Mutants of a minibinder against a bacterial PIN domain-containing protein

The target was a bacterial PIN domain-containing protein.

Target sequence: MEFLVDSSVWVALFLDFDTQHEKAARAISHINGPIFTPYCVIVEVATVLAYKHSKAQADAFLGYLSENRDIALIENVIEEEIMFYRSITKNVSFTDSSLIFLAKKLDARLITFDLELARIAKSM

Starting binder sequence: GVDERLQAAVDAIDKEAFLALLREQAEEAKRRNDEDAFGRIAAKFMSDANKFYFKVAEESDSEEARRSAARLYVIAFKIVRSYQQ

Predicted structure:
């Protein structure tokens, strides 16, 4: 089983004061397989960690990605992601739309705390 | 107690002592058959691994030391996952 973890789960995992920290740690602890990690997720998480905490915490996250053999770093597929976003009528962010698209394209389970996003990903 | 031993391992940058303490906690949770404990233990491992990483980052400019500390996040989840079975 392959997985794709959204940015908010990573952020919660790396911020021990986040109210969803334990929930994120629990979710990640059950994953035993490749985690597809697109560039858009890396940018968002590293940026948020640096803003909410410090550069050192962003470095820790990036180090984790580099040292974890279960992480599969992947590129965004920009033209396809744009076409997909424009084709849907639901009011979602471009980043969320890209994750839905990539999860479907890669046949990966999207791990998110957003139940609606997860449902949309499964329906498509 | 366990928290004092953990802090001592962090202060000494003693990765082996740190991992031994994490294993002790996961093993105890398994012995108690506490199905909800593993989420709390995983969260604690992340928090403790953060402390370890920050200690290394404060004390060293070495990329190798930072990589070794970053592997601790990975190992911590492998430990927790191995006891959840």
């Amino acid at each position: 089983m392959e997985f794709l973890v959204d940015s908010s789960v990573w952020v919660a995992l790396f911020l021990d004061f986040d109210t969803q920290h334990e929930k994120a740690a629990r979710a990640i602890s059950h994953i035993n397989g490749p985690i597809f990690t697109p560039y858009c997720v890396i940018v968002e998480v590293a940026t948020v960690l640096a803003y909410k905490h410090s550069k050192a915490q962003a470095d820790a996250f990036l180090g984790y990605l580099s040292e974890n053999r279960d992480i599969a770093l992947i590129e965004n597929v920009i033209e396809e992601e744009i076409m997909f976003y424009r084709s849907i009528t639901k009011n979602v962010s471009f980043t969320d739309s890209s994750l839905i698209f990539l999860a479907k394209k890669l046949d990966a389970r999207l791990i998110t705390f957003d139940l609606e996003l997860a449902r949309i990903a499964k329906s498509m | 107690g366990v928290d004092e031993r953990l802090q001592a391992a962090v202060d000494a940058i003693d990765k082996e002592a740190f991992l031994a303490l994490l294993r002790e906690q996961a093993e105890e949770a398994k012995r108690r058959n506490d199905e909800d404990a593993f989420g709390r233990i995983a969260a604690k491992f992340m928090s403790d691994a953060n402390k370890f990483y920050f200690k290394v980052a404060e004390e060293s400019d070495s990329e190798e030391a930072r990589r070794s500390a970053a592997r601790l996040y990975v190992i911590a989840f492998k430990i927790v996952r191995s006891y959840q079975q």

All structures and changes in binding described here came from computation, not experiment.

The first mutant carried A43S, in the binder's third helix. A43 packed against target E22 and hydrogen-bonded through its backbone to target H21. The edit was expected to hurt greatly, and the model could no longer place the binder reliably. Serine keeps the backbone, so the likelier problem was a polar hydroxyl in a snug spot. The starting design remained the baseline.

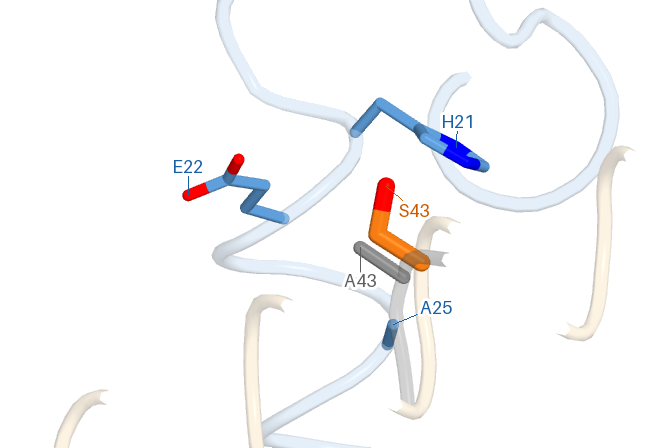
A43S beside target H21, E22 and A25, with the old side chain gray, the new one orange and target residues blue. These views use one predicted model apiece and draw its polar contacts as dashes; only those that persist from model to model count as bonds in the text.

F77L changed a fourth-helix residue whose ring lay against target L13, A25, I28 and S29. This mutant was far less likely to bind, by the model, and was dropped. Leucine is smaller and still hydrophobic, but with its placement uncertain, the contacts offered no explanation.

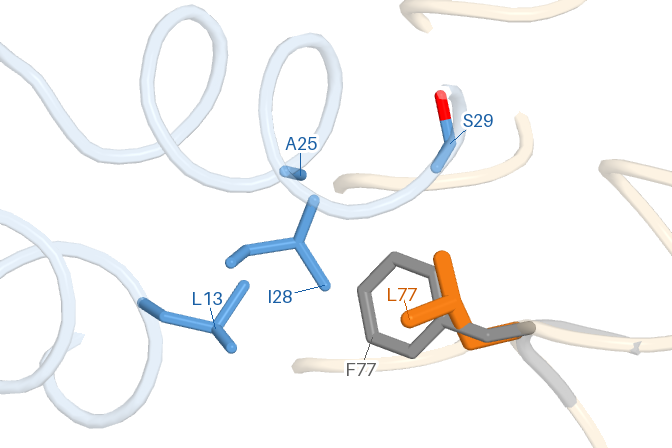
F77L laid onto the baseline's pose, with target L13, A25, I28 and S29.

R81A shortened an arginine that hydrogen-bonded to the backbone of target I31 and rested on N32. The mutant came out far behind in the prediction, with no dependable binding geometry. Alanine cannot reach that target loop with a hydrogen-bond donor, which probably cost an anchor.

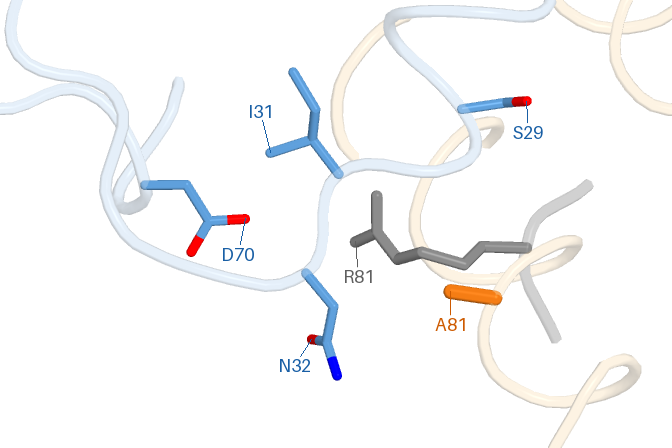
R81A with target S29, I31, N32 and D70.

Binder D36, whose backbone hydrogen-bonded to target R26, became serine in D36S. The edit was predicted to impair binding severely and left the pose unresolved. Serine could make the same backbone bond, so the loss may have involved the negative charge near R26 or the stability of the binder's helix.

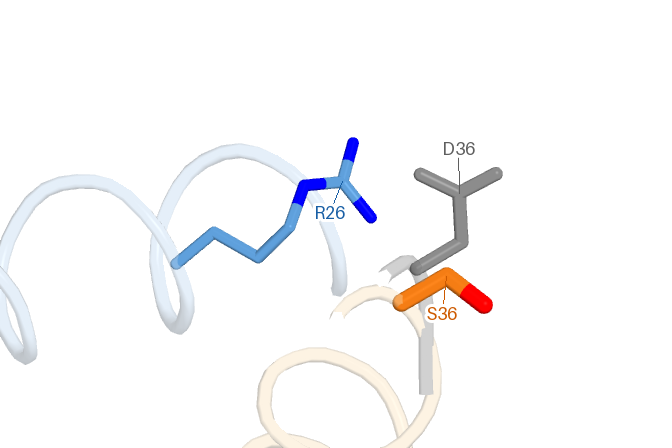
D36S with target R26.

A43F put an aromatic ring where the binder's alanine met target H21 and E22. A much weaker binder was expected, and no trustworthy complex emerged. The ring was probably too large for the gap between the helices.

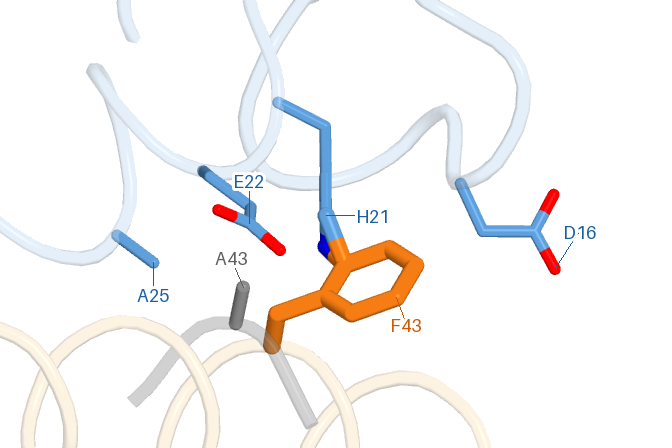
A43F with target D16, H21, E22 and A25.

Y53I replaced a third-helix tyrosine that covered target A60. By the model, binding became far less likely, and the docking was uncertain. Isoleucine is shorter and branches near the backbone, so it may have failed to cover the surface that the flat ring did.

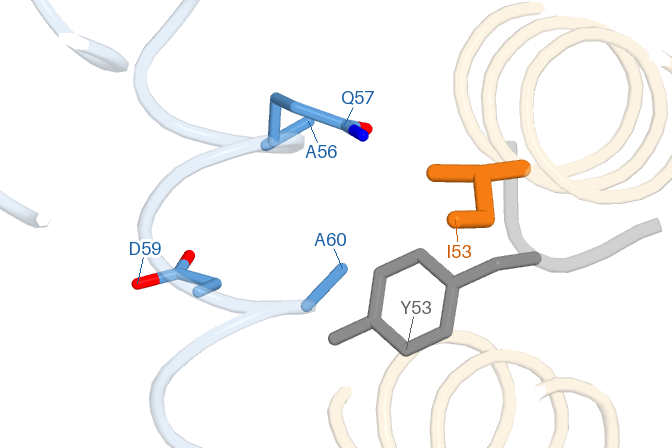
Y53I with target A56, Q57, D59 and A60.

G39Q added a side chain where the binder's glycine only grazed target E22, A25 and R26. The prediction put this mutant well behind the baseline, without a reliable pose. Glycine may have mattered for the room it left, letting the target helix come close.

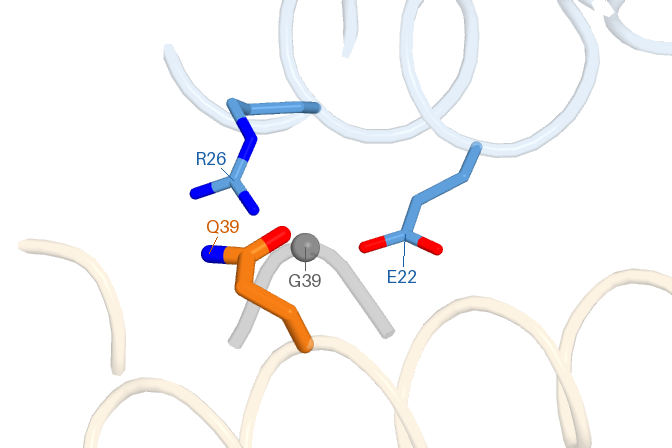
G39Q laid onto the baseline's pose, with target E22 and R26.

A43L returned to the alanine facing target H21 and E22. It was expected to hurt badly, and the model again settled on no clear arrangement. Serine, phenylalanine and leucine had all fared poorly here, suggesting a need for a side chain both small and nonpolar.

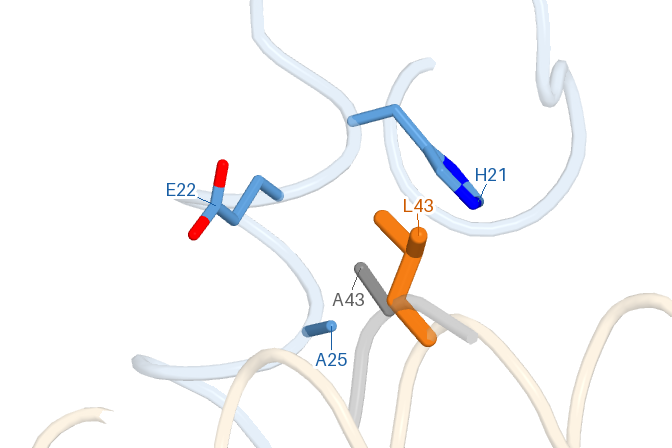
A43L with target H21, E22 and A25.

E35V altered a binder glutamate that only brushed target R26. Binding was predicted to be strongly impaired, with the binder's position in doubt. So faint a contact did not explain this, although lost charge attraction or valine's poor fit in helices might have contributed.

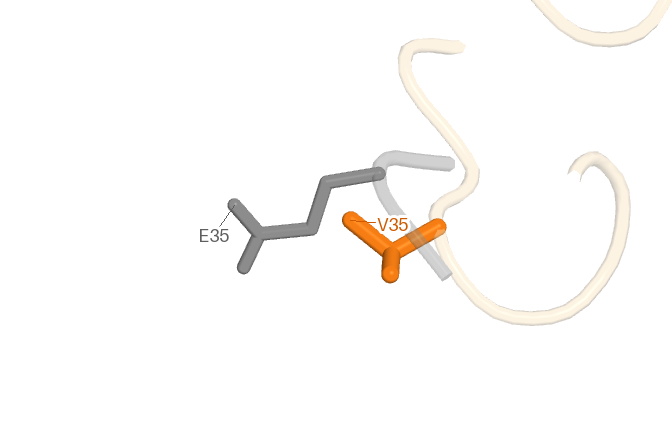
E35V laid onto the baseline's pose, with no target residue near enough to draw.

R81M exchanged the arginine at target I31 and N32 for a long, uncharged side chain. The mutant was expected to be a far weaker binder and could not be docked with confidence. Length alone apparently did not replace arginine's charged, hydrogen-bonding tip. The baseline was still the starting design.

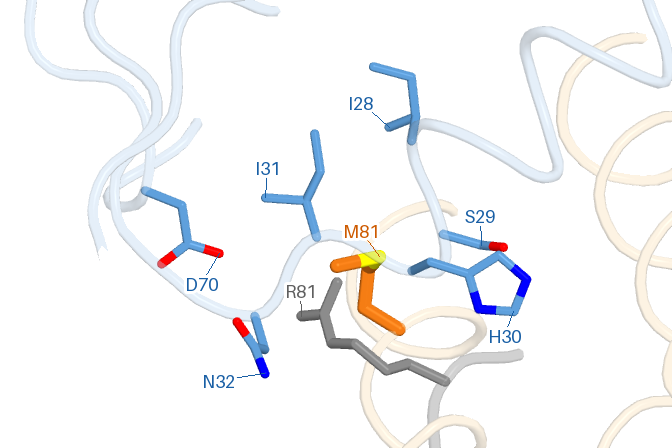
R81M with target I28, S29, H30, I31, N32 and D70.

K78R changed a fourth-helix lysine that had no consistent contact with the target. This mutant came out far ahead in the prediction and became the baseline. R78 made no lasting contact either, while binder R81 shifted its packing from target N32 to S29. The effect may have been indirect, since the contacts did not account for its size.

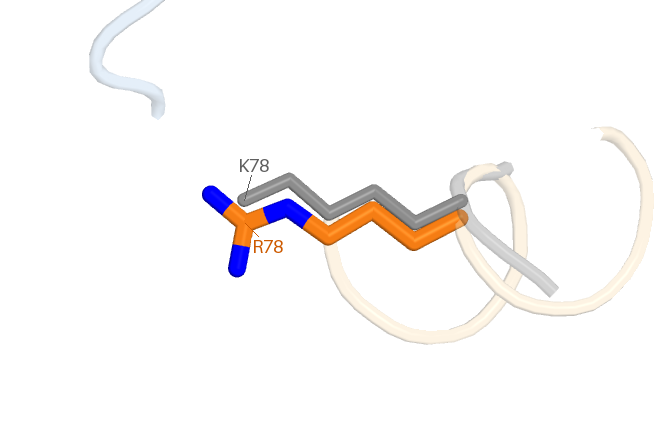
K78R, with no target residue near enough to draw.

F77L was then made alongside R78, again replacing the ring against target L13, A25, I28 and S29. It was predicted to improve binding and was carried forward with K78R as the new baseline. L77 kept L13 and I28 but let go of A25 and S29. Binder V80 now packed on target S29, Q84 reached H30, and R81 moved from S29 back to N32. The smaller side chain plausibly let the end of the helix settle closer. The same edit had fared very poorly beside K78, so its predicted effect depended on its neighbor.

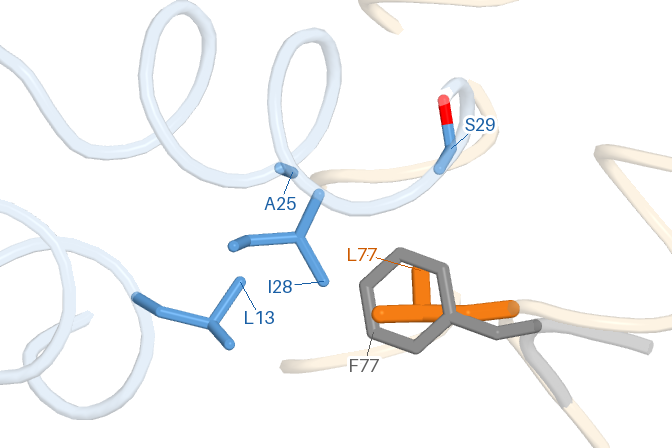
F77L with target L13, A25, I28 and S29.

F54L trimmed a binder ring that lay on target H53, A56 and Q57. The mutant was about as likely to bind as the baseline, by the model, and was not kept. Of those partners, L54 retained only A56. Elsewhere, binder L77 lost target L13, V80 lost S29, and R81 no longer packed on N32. The ring's wider coverage seemed dispensable.

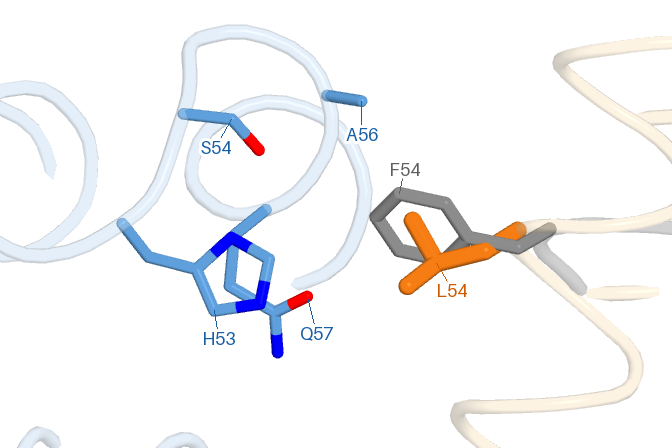
F54L with target H53, S54, A56 and Q57.

R81L removed the arginine that bonded to the target's I31 backbone, packed on N32 and, in this baseline, formed a salt bridge with D70. The edit was expected to hurt heavily, and no credible pose remained. Like alanine and methionine, leucine offered neither charge nor a side-chain donor, which likely explained all three results.

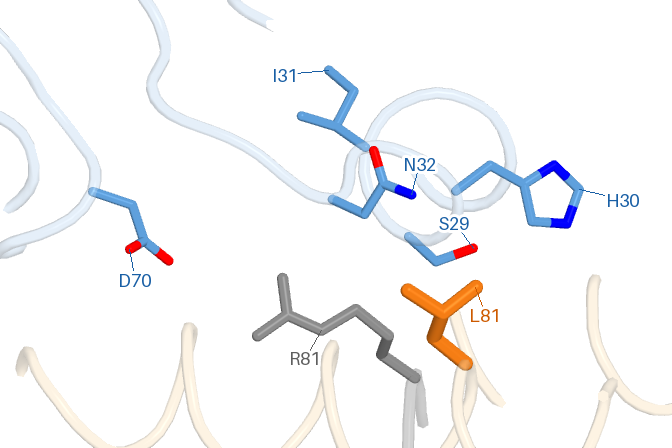
R81L with target S29, H30, I31, N32 and D70.

V80S made a polar residue of the binder valine resting on target S29. This mutant fell far behind in the prediction, and its placement was unreliable. Serine probably supplied too little nonpolar surface there, even though the partner was itself a serine.

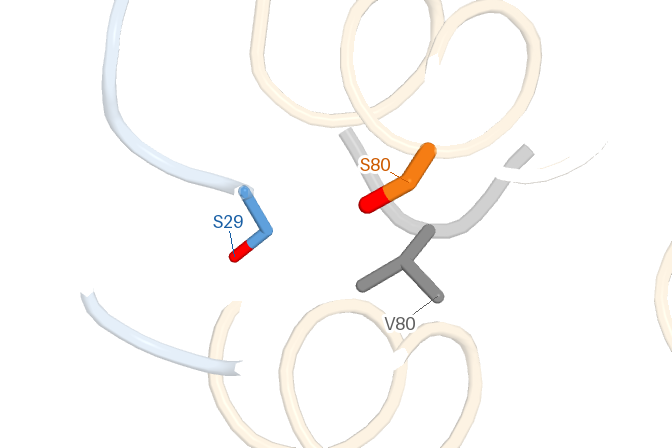
V80S with target S29.

R71K swapped a binder arginine that packed against target E67 and formed a salt bridge with it. Predicted binding hardly changed, and the baseline stood. K71 kept the packing without the salt bridge, suggesting that this ion pair contributed little.

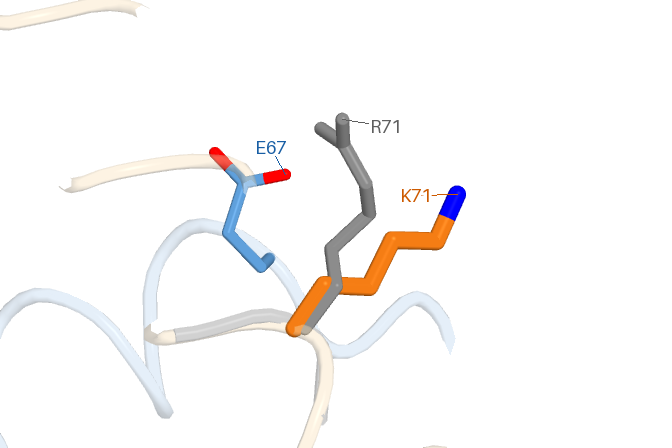
R71K with target E67.

R78N neutralized the binder arginine that, in this baseline, sat near the like charge of target R69. The mutant came out roughly level in the prediction and was not adopted. N78 had no persistent target contact. Relieving the possible repulsion brought no evident gain, and arginine did not appear essential here once L77 was present.

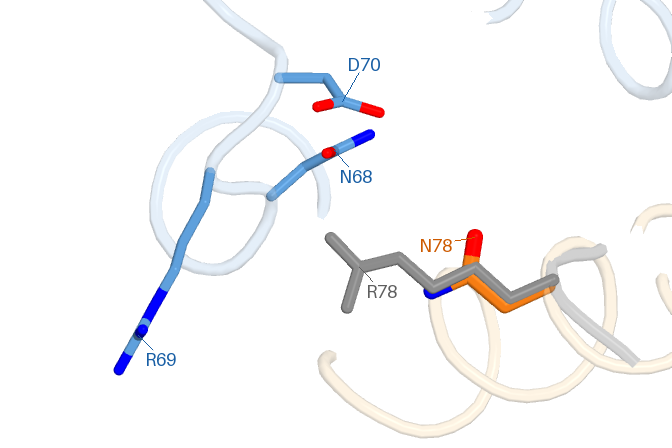
R78N with target N68, R69 and D70.

The best design carried K78R and F77L and was expected to be a much stronger binder than the starting design, with a confidently modelled interface.

Final binder sequence: GVDERLQAAVDAIDKEAFLALLREQAEEAKRRNDEDAFGRIAAKFMSDANKFYFKVAEESDSEEARRSAARLYVIALRIVRSYQQ

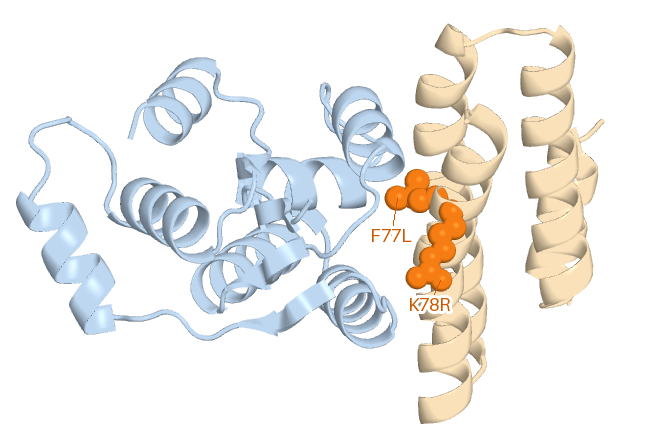
The final complex, with the target pale blue, the binder pale orange and the side chains that differ from the start as orange spheres.

Overall, the predictions favored a binder that laid its third and fourth helices closely against the target. Hydrophobic binder residues covered the middle: M46 on target L13 and F14, Y73 on F14, A60 and Y64, and V74 on Y64 and N68. Binder S47 and N50 added hydrogen bonds to target D16 and Q57. None of these was edited, so their importance was inferred from the structure alone.

Among the tested binder positions, the model preferred very small residues facing the target helix from H21 to R26, namely G39 and A43, with acidic E35 and D36 nearby. It also favored tyrosine at 53 over target A60, valine at 80 against S29, and arginine at 81 for the I31 backbone and D70. Leucine at 77 suited the L13 and I28 patch with arginine at 78, or about equally with asparagine, but not with lysine. Position 54 tolerated leucine and position 71 lysine. The predictions argued against bulk at 39 or 43, serine at 43 or 80, isoleucine at 53, loss of the acid at 35 or 36, and a nonpolar residue at 81.